Side-chain changes in a nanobody against a HIRAN domain-containing protein

The starting design was a nanobody (VHH) of 121 residues, modelled against a HIRAN domain-containing protein from Gammaproteobacteria, of which the sequence here may be a single domain. All structures and all shifts in binding were predicted by computation, and none was confirmed by measurement.

Target sequence: MPQLFVAEPDIPPLHLSLAGFQYHRAEGIWPFLRPGLELRLRREPWNRHDPLAVAVYYRREKLGYLPRTDNAAVARWLDQGRTLRASIAGLAEGGYPRGRVQLRVQLTHGAPVLS

Starting design: QVQLQESGGGLVQPGGSLRLSCAASGFTFSDSWMYWVRQAPEKGLEWVSTIEDDDDKTYYADSVKGRFTVSRDNAKNTLYLQMNSLKPEDAAQYYCAKDRGLSTGIATLYRGQGTQVTVSS

This is the structural model for those sequences.
């Protein structure tokens, strides 16, 4: 059984716009994206352009990155071993180059271990 | 239950080579990104290498690039790290690690118990 998901009560969720060049690759999956879908966050220490890079995935598909201007707290939490949950908070109609996927990132305790 | 068992560490001279292996069980290995990380006594945990579930995609820390090669054999559920041209600064406990669900940082990876690599003249 997965552990009970518990959000950190003293740190509100972060709301971030999805960023990055992956928006072209994400066009084929756009019809499947909905608010509330859970997303995977992956630290990319190998990223030569941003040492704080955090990639955003839906299932196996990279959608893009957390914005470079706003990723420091999340990158630090991941580097400290903290557990996060990310989801689609909203979608902007009509646009797909950038700023069209709004993300919610929440720091958690005892997040489920899904294997 | 997820199990990761590293092996192949030992004592080598500078310039020498070692091959580390990691036997994995308790999860679908072929669907998991796999990592090598290491820890020296006076340093924190350091990322070494990543291999995606598609084994054409590998990544290396600058300090090991060109000397280390990560690979996987999905039929044997085994991760490998070939380490060539070893330097004293490569001496560390080496851990095989796996991606752990919905959010992944290097410190949150599921790690095995590790294997010790010692480099000395």
């Amino acid at each position: 059984m997965p552990q009970l998901f518990v959000a950190e009560p003293d740190i509100p969720p972060l709301h971030l716009s999805l960023a990055g060049f992956q928006y072209h690759r994400a066009e084929g999956i756009w019809p499947f994206l909905r608010p509330g879908l859970e997303l995977r966050l992956r630290r990319e220490p190998w990223n030569r352009h941003d040492p704080l890079a955090v990639a955003v995935y839906y299932r196996r598909e990279k959608l893009g990155y957390l914005p470079r201007t706003d990723n420091a707290a999340v990158a630090r939490w991941l580097d400290q071993g903290r557990t996060l949950r990310a989801s689609i908070a909203g979608l902007a109609e009509g646009g797909y180059p950038r700023g069209r996927v709004q993300l919610r990132v929440q720091l958690t305790h005892g997040a489920p271990v899904l294997s | 239950q997820v199990q990761l068992q590293e092996s192949g560490g030992g004592l080598v001279q500078p310039g020498g080579s070692l091959r580390l292996s990691c036997a994995a069980s308790g999860f679908t290995f072929s669907d998991s990104w796999m990592y090598w990380v290491r820890q020296a006594p006076e340093k924190g945990l350091e990322w070494v290498s990543t291999i995606e579930d598609d084994d054409d995609k590998t990544y290396y820390a600058d300090s090991v690039k060109g000397r280390f090669t990560v690979s996987r054999d999905n039929a044997k559920n085994t991760l490998y790290l070939q380490m060539n041209s070893l330097k004293p600064e490569d001496a560390a406990q080496y851990y095989c690690a796996k991606d752990r669900g919905l959010s992944t940082g290097i410190a949150t990876l599921y790690r095995g118990q590790g294997t010790q690599v010692t480099v000395s003249s």

Residues are numbered sequentially along each chain, without an antibody scheme. Binder residues W33 in CDR1, W47 in the framework, and T50 and Y59 in CDR2 gathered around the target's loop residue W46. The binder's D53 and D99 formed salt bridges with target R60 and R42, respectively. CDR3 ran along the target strand from R40 to R43, hydrogen-bonding to it through the backbone of G101, L102 and T104. Each trial changed the best design so far, called the template, and the starting design was the first template.

1. Y59F removed the hydroxyl from a CDR2 tyrosine that rested against target W46. Compared with the template, the variant was predicted to bind worse, and it was set aside. It could not be placed reliably on the target, so its contacts were unknown. Since phenylalanine keeps the ring, the hydroxyl may have mattered, although the packing contact did not show why.

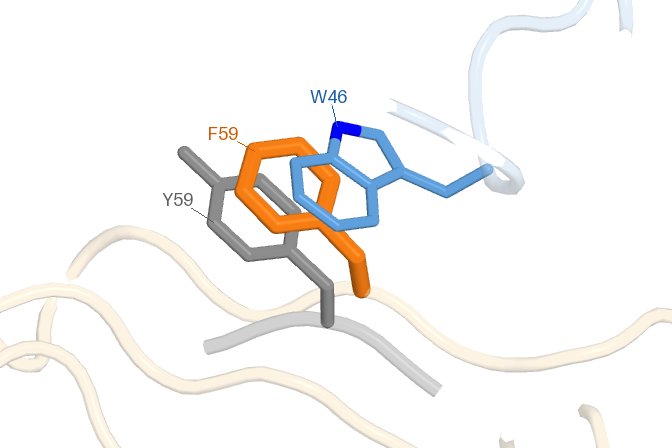
Y59F beside target W46, with the old side chain in gray, the new one in orange and the target in blue. In every panel, a dashed line is a polar contact in that particular model; some don't hold up in repeat predictions, and the text doesn't count them.

2. I106E put a glutamate in place of the CDR3 isoleucine that lay against target P45. With this change introduced, the predicted affinity fell, and I106 stayed. No dependable binding arrangement emerged. A carboxylate is costly to remove from water and would probably be a poor partner for a nonpolar proline ring.

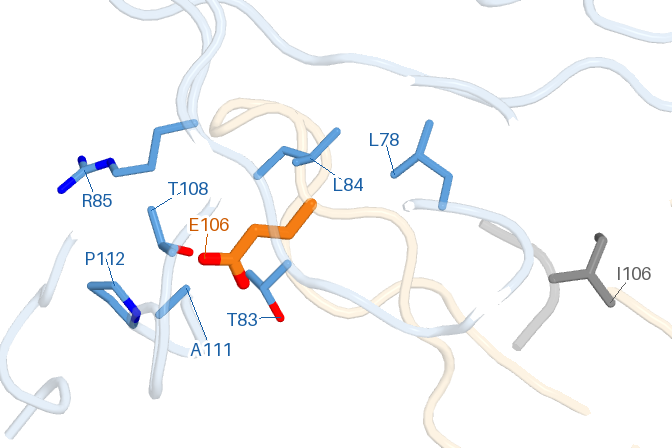
I106E laid onto the earlier design's pose, with target residues including L78, T83, L84 and R85.

3. G101Y added a large aromatic side chain to a CDR3 position whose backbone hydrogen-bonded to target R40. The model suggested that this hindered recognition of the target, so the glycine was kept. The variant's placement was uncertain. The ring may have lacked room, or the loop may have needed a backbone shape that glycine adopts more easily.

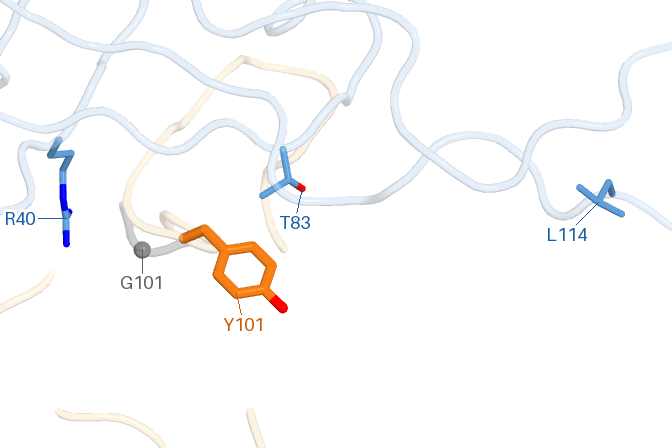
G101Y with target residues R40, T83 and L114.

4. W33D exchanged the CDR1 tryptophan, which touched target R42, W46 and Y57, for aspartate. Once the change was made, the binder was expected to bind more loosely, and the template stood. The model settled on no clear complex. Even with a target arginine nearby, a small acid probably could not replace the broad packing surface of an indole ring.

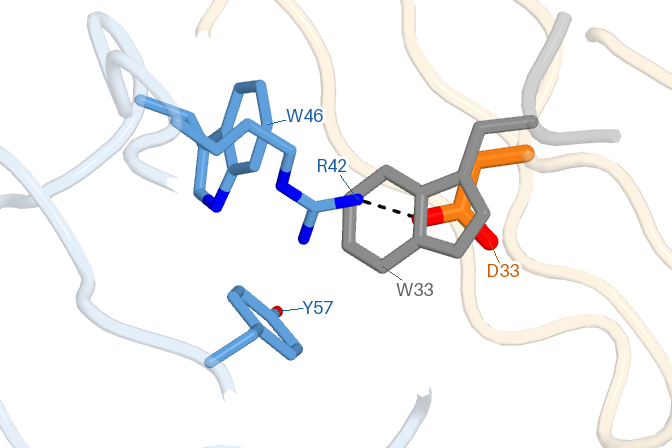
W33D with target residues R42, W46 and Y57.

5. Y35L placed leucine at a CDR1 position where tyrosine only grazed target W46. After the change, the binder was predicted to hold the target more loosely than the template did, and leucine was dropped. There was no trustworthy structure to inspect. So faint an original contact did not explain the loss, though the tyrosine may have supported neighbouring binder side chains.

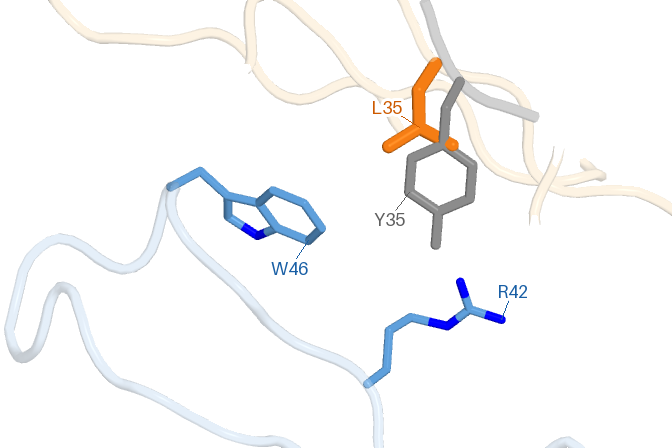
Y35L with target residues R42 and W46.

6. T104H replaced the CDR3 threonine whose backbone paired with that of target L41 and R43. The computed comparison favored the template, which kept T104. The variant had no well-defined position on the target. Threonine branches at its beta carbon and favors an extended backbone, so histidine may have supported the strand pairing less well, or simply been too bulky.

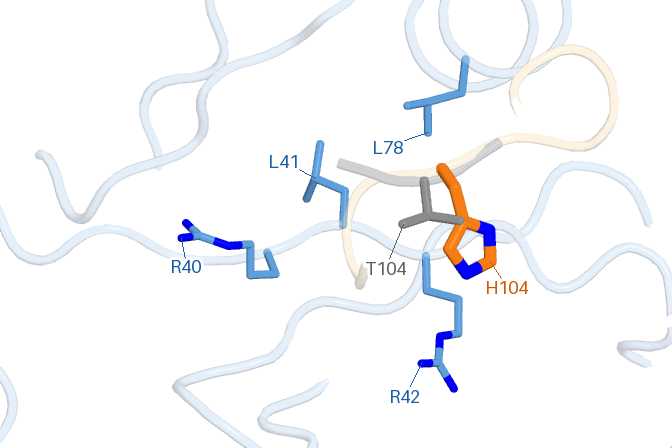
T104H with target residues R40, L41, R42 and L78.

7. D99S removed the charge from the CDR3 aspartate that formed a salt bridge with target R42. With serine introduced, the modelled affinity dropped, and the change was discarded. How the variant would sit was unresolved. Serine can form hydrogen bonds but cannot balance an arginine's charge, which made loss of the salt bridge the likely cause.

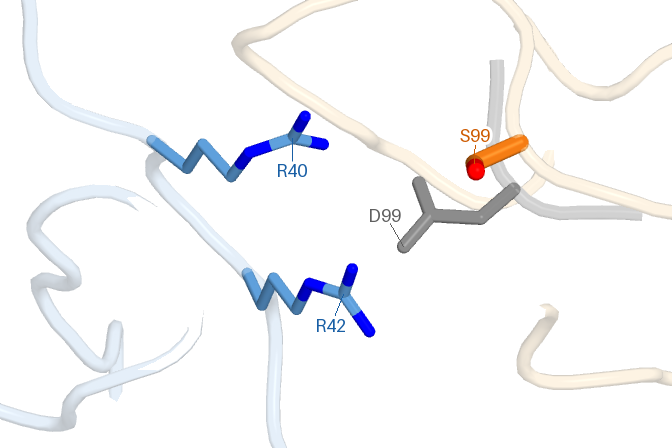
D99S with target residues R40 and R42.

8. S103R put a long, positive side chain where a CDR3 serine touched target L84. The model indicated poorer recognition of the target, and the template was unchanged. No reliable contacts could be read. Arginine's charge plausibly suited neither the nonpolar leucine nor a target surface already rich in arginines.

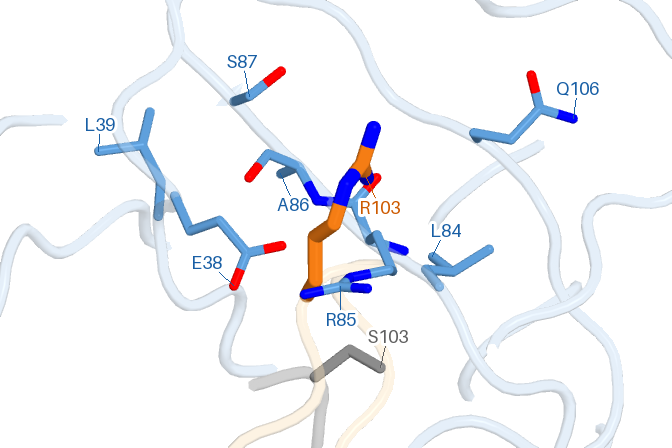
S103R laid onto the earlier design's pose, with target residues including E38, L84, R85 and A86.

9. Y35T substituted a small polar residue for the binder tyrosine at the edge of target W46. Once threonine was in place, predicted binding was looser, so Y35 remained. The modelled complex was too uncertain to interpret. A hydroxyl on a short side chain apparently could not stand in for tyrosine, perhaps because it lacked the reach.

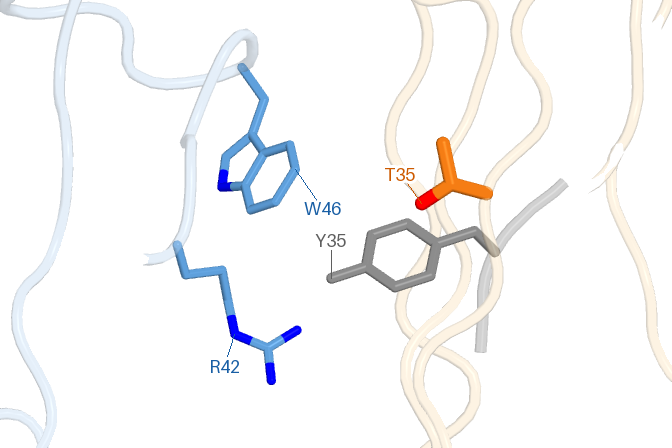
Y35T with target residues R42 and W46.

10. Y35F removed only the hydroxyl of the same tyrosine that brushed target W46. After this change, the binder's computed hold was weaker than the template's, and the variant was rejected. It too lacked a dependable placement. Taken with leucine and threonine, the result suggested that this position needed the whole tyrosine, with its hydroxyl held at the end of a ring.

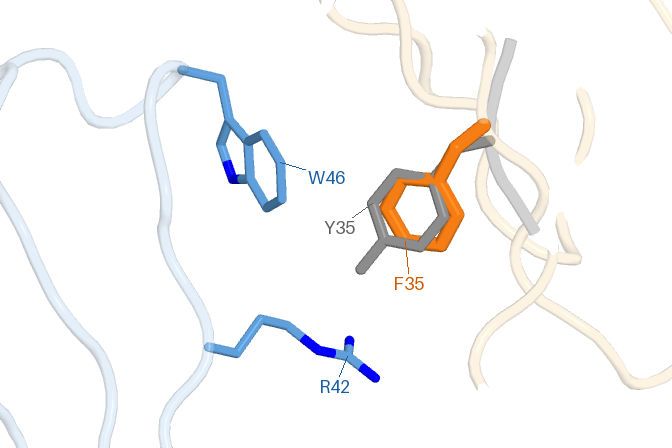
Y35F with target residues R42 and W46.

11. D99Y put an aromatic ring in place of the binder aspartate paired with target R42. Against the template, the prediction was worse, and D99 was retained. No convincing complex was obtained. Tyrosine can stack against arginine, but a small and a large neutral residue had now both fallen short, pointing to negative charge as the useful property.

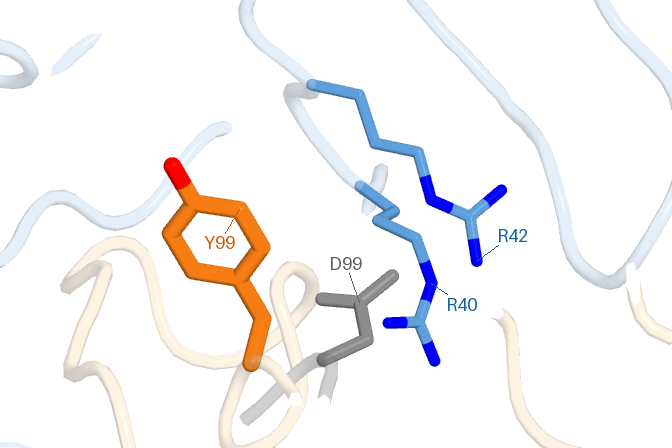
D99Y laid onto the earlier design's pose, with target residues R40 and R42.

12. A107Y enlarged a CDR3 alanine that lightly touched target L78, D79, Q80 and G81, at the end of a helix. With tyrosine introduced, the predicted affinity held about steady, and the template kept alanine. The new side chain lay against target D79. There seemed to be room for a ring, but its packing brought no clear net benefit.

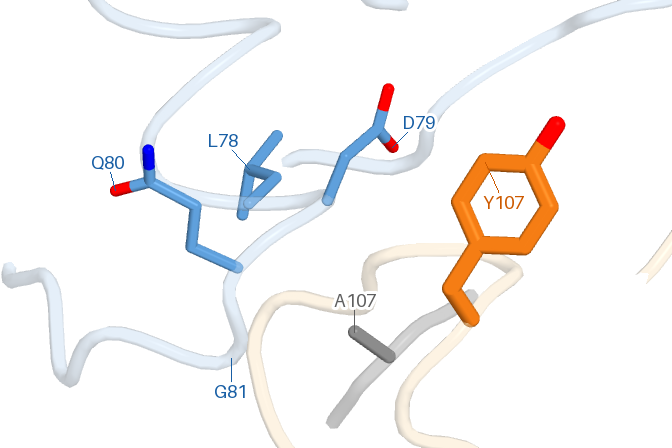
A107Y with target residues L78, D79, Q80 and G81.

13. L102I moved the side-chain branch of a CDR3 residue that leaned on target E38 and paired its backbone with target L41. The model suggested that this enhanced recognition, and the variant became the template. In that structure I102 only skimmed target R40 and L41, so the contacts did not explain the gain. A subtle shift in the loop's preferred shape was one possibility.

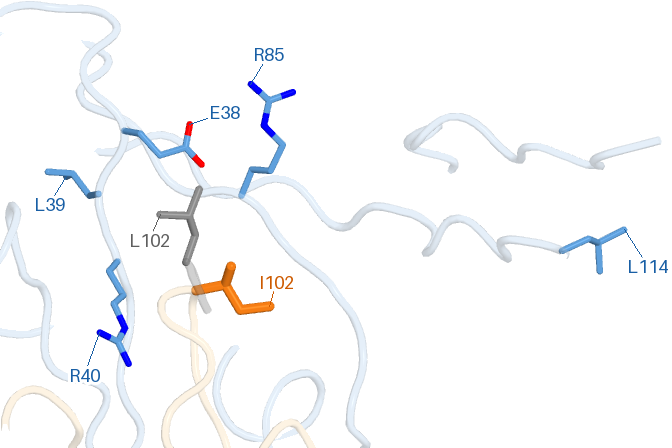
L102I with target residues including E38, L39 and R40.

14. A107G removed the methyl group from the binder alanine, which in the new template rested on target Q80. Once glycine was in place, the binder was predicted to bind far more tightly, and the change was carried forward with L102I. The backbone of G107 hydrogen-bonded to the backbone of target L78 and D79. Binder T108 also gained packing against target L78, and binder G101 recovered its hydrogen bond to target R40. Alanine and tyrosine, which had fared alike, both have a beta carbon. Lacking one, glycine probably let the main chain turn and approach the helix end, where carbonyl groups often have no helical partner.

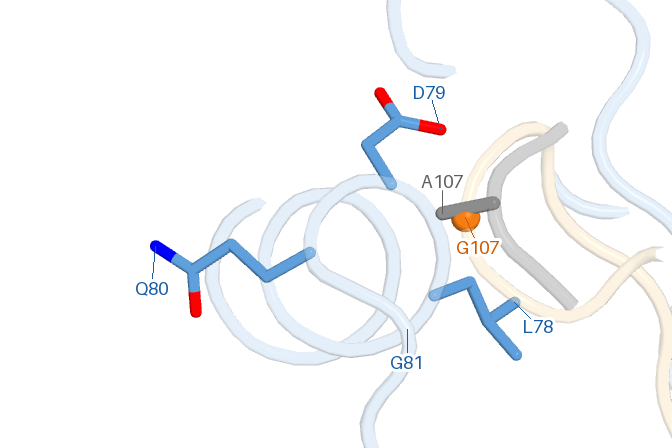
A107G with target residues L78, D79, Q80 and G81.

15. S103Y replaced a binder serine that by now touched target L41 and L84 and hydrogen-bonded to the L41 backbone. After the change, the binder was expected to hold the target more tightly than the template did, and Y103 joined the template. The tyrosine packed against target E38, L41, L84, R85 and A86, with hydrogen bonds to E38 and the backbone of A86. Binder I102 also came to rest on target R40. Tyrosine seemed to suit this partly nonpolar site by combining a neutral ring with a polar tip. Size alone was an unlikely explanation, since arginine had done worse here, albeit on an earlier template.

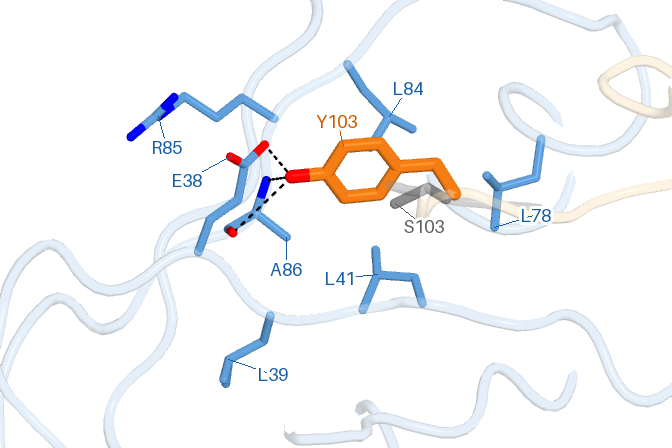
S103Y with target residues including E38, L41, L84, R85 and A86.

16. I106H changed the CDR3 isoleucine that now lay against target D79 and hydrogen-bonded to it through its own backbone. Relative to the template, the predicted result was far worse, and I106 was kept. The variant could not be positioned with any certainty. Both glutamate and histidine had done poorly here, suggesting that a branched, nonpolar side chain helped to hold this part of the loop in shape.

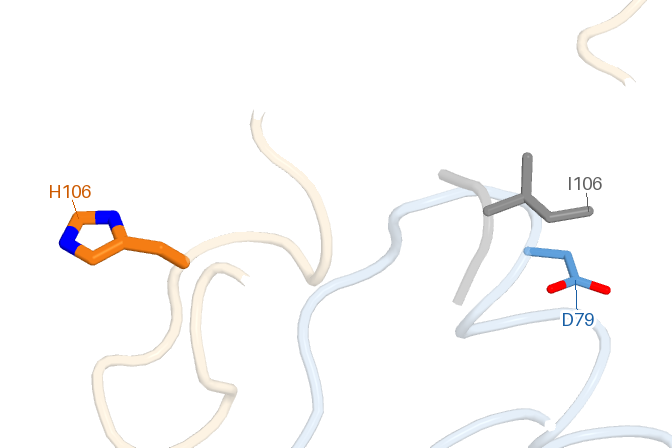
I106H laid onto the earlier design's pose, with target residue D79.

17. T104Y put a tyrosine in place of the binder threonine that touched target R42 and paired its backbone with target L41 and R43. With this change introduced, the computed affinity fell sharply, and the template stayed as it was. Y104 preserved those contacts and added a hydrogen bond to target R40. However, binder D99 lost the salt bridge it made to R40 in the template, and binder Y103 lost its packing against target E38 and L41. As may have happened with histidine, the larger side chain probably disturbed its neighbours, costing more than the new bond supplied.

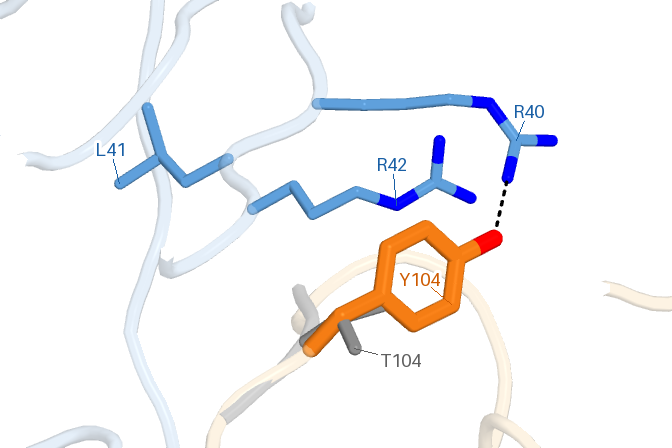
T104Y with target residues R40, L41 and R42.

18. K57T shortened and neutralized a CDR2 lysine that had no lasting contact with the target. The model suggested little effect on recognition, and the change was not carried forward. Threonine made no persistent contact either, so the position probably lay outside the working interface.

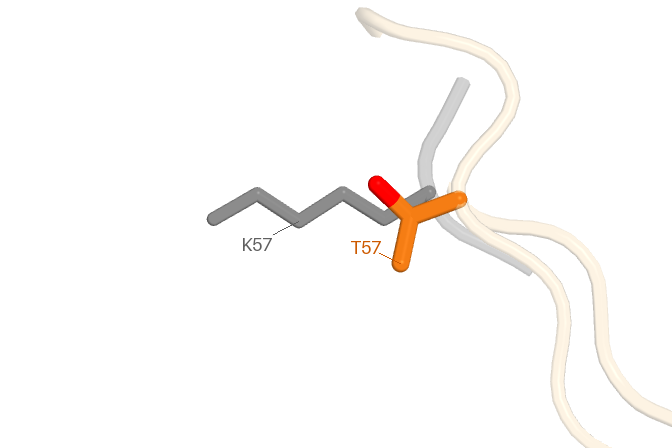
K57T on the binder, with no target residue close enough to be drawn.

19. I102Y put an aromatic ring at the CDR3 position where isoleucine lay against target E38 and R40 and paired its backbone with target L41. Once the change was made, the binder was predicted to bind about as before, and the template kept I102. Tyrosine made the same contacts. The backbone pairing evidently tolerated quite different side chains, which also made beta branching alone a doubtful explanation for isoleucine's earlier advantage over leucine.

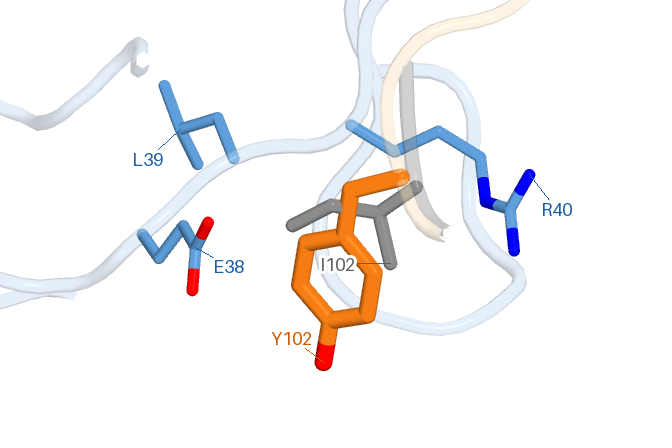
I102Y with target residues E38, L39 and R40.

The best design overall carried L102I, S103Y and A107G, all in CDR3. It was predicted to bind far better than the starting design, and its interface was modelled with confidence.

Final design: QVQLQESGGGLVQPGGSLRLSCAASGFTFSDSWMYWVRQAPEKGLEWVSTIEDDDDKTYYADSVKGRFTVSRDNAKNTLYLQMNSLKPEDAAQYYCAKDRGIYTGIGTLYRGQGTQVTVSS

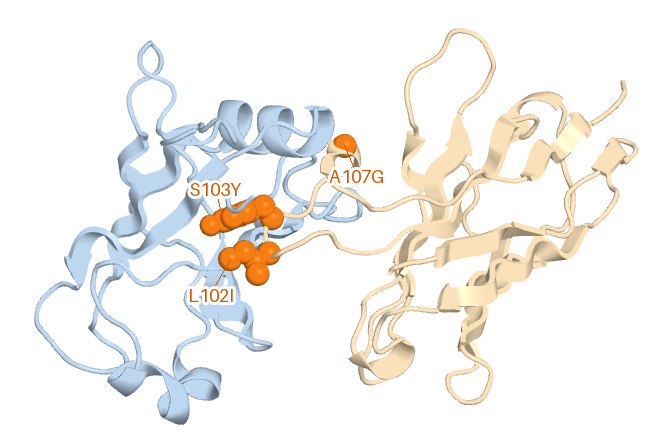
The whole final complex, with the target in pale blue, the binder in pale orange and the changes L102I, S103Y and A107G as orange spheres.

Against this target, the predictions favored a CDR3 whose backbone could pair with both the target strand at L41 and R43 and the helix end at L78 and D79. In the binder, that meant glycine at 101 and 107, a compact threonine at 104 and a nonpolar isoleucine at 106. Position 103 did best with tyrosine, which combined packing around target L41 and L84 with hydrogen bonds to target E38 and A86. Position 102 accepted isoleucine or tyrosine about equally.

The predictions also favored an aromatic cluster around target W46, supplied by binder W33, W47 and Y59, and acids facing the target's arginines. In the final model binder D99 paired with target R40 and R42, and binder D53 with target R60, although D53, like W47, was never varied. Binder Y35 hydrogen-bonded to target R42 in that model, a possible reason why none of its replacements matched it. The changes to avoid, by these predictions, were removing the charge at 99, giving up the tryptophan at 33 or the tyrosines at 35 and 59, adding rings at 101 or 104, and placing arginine at 103 or a polar side chain at 106.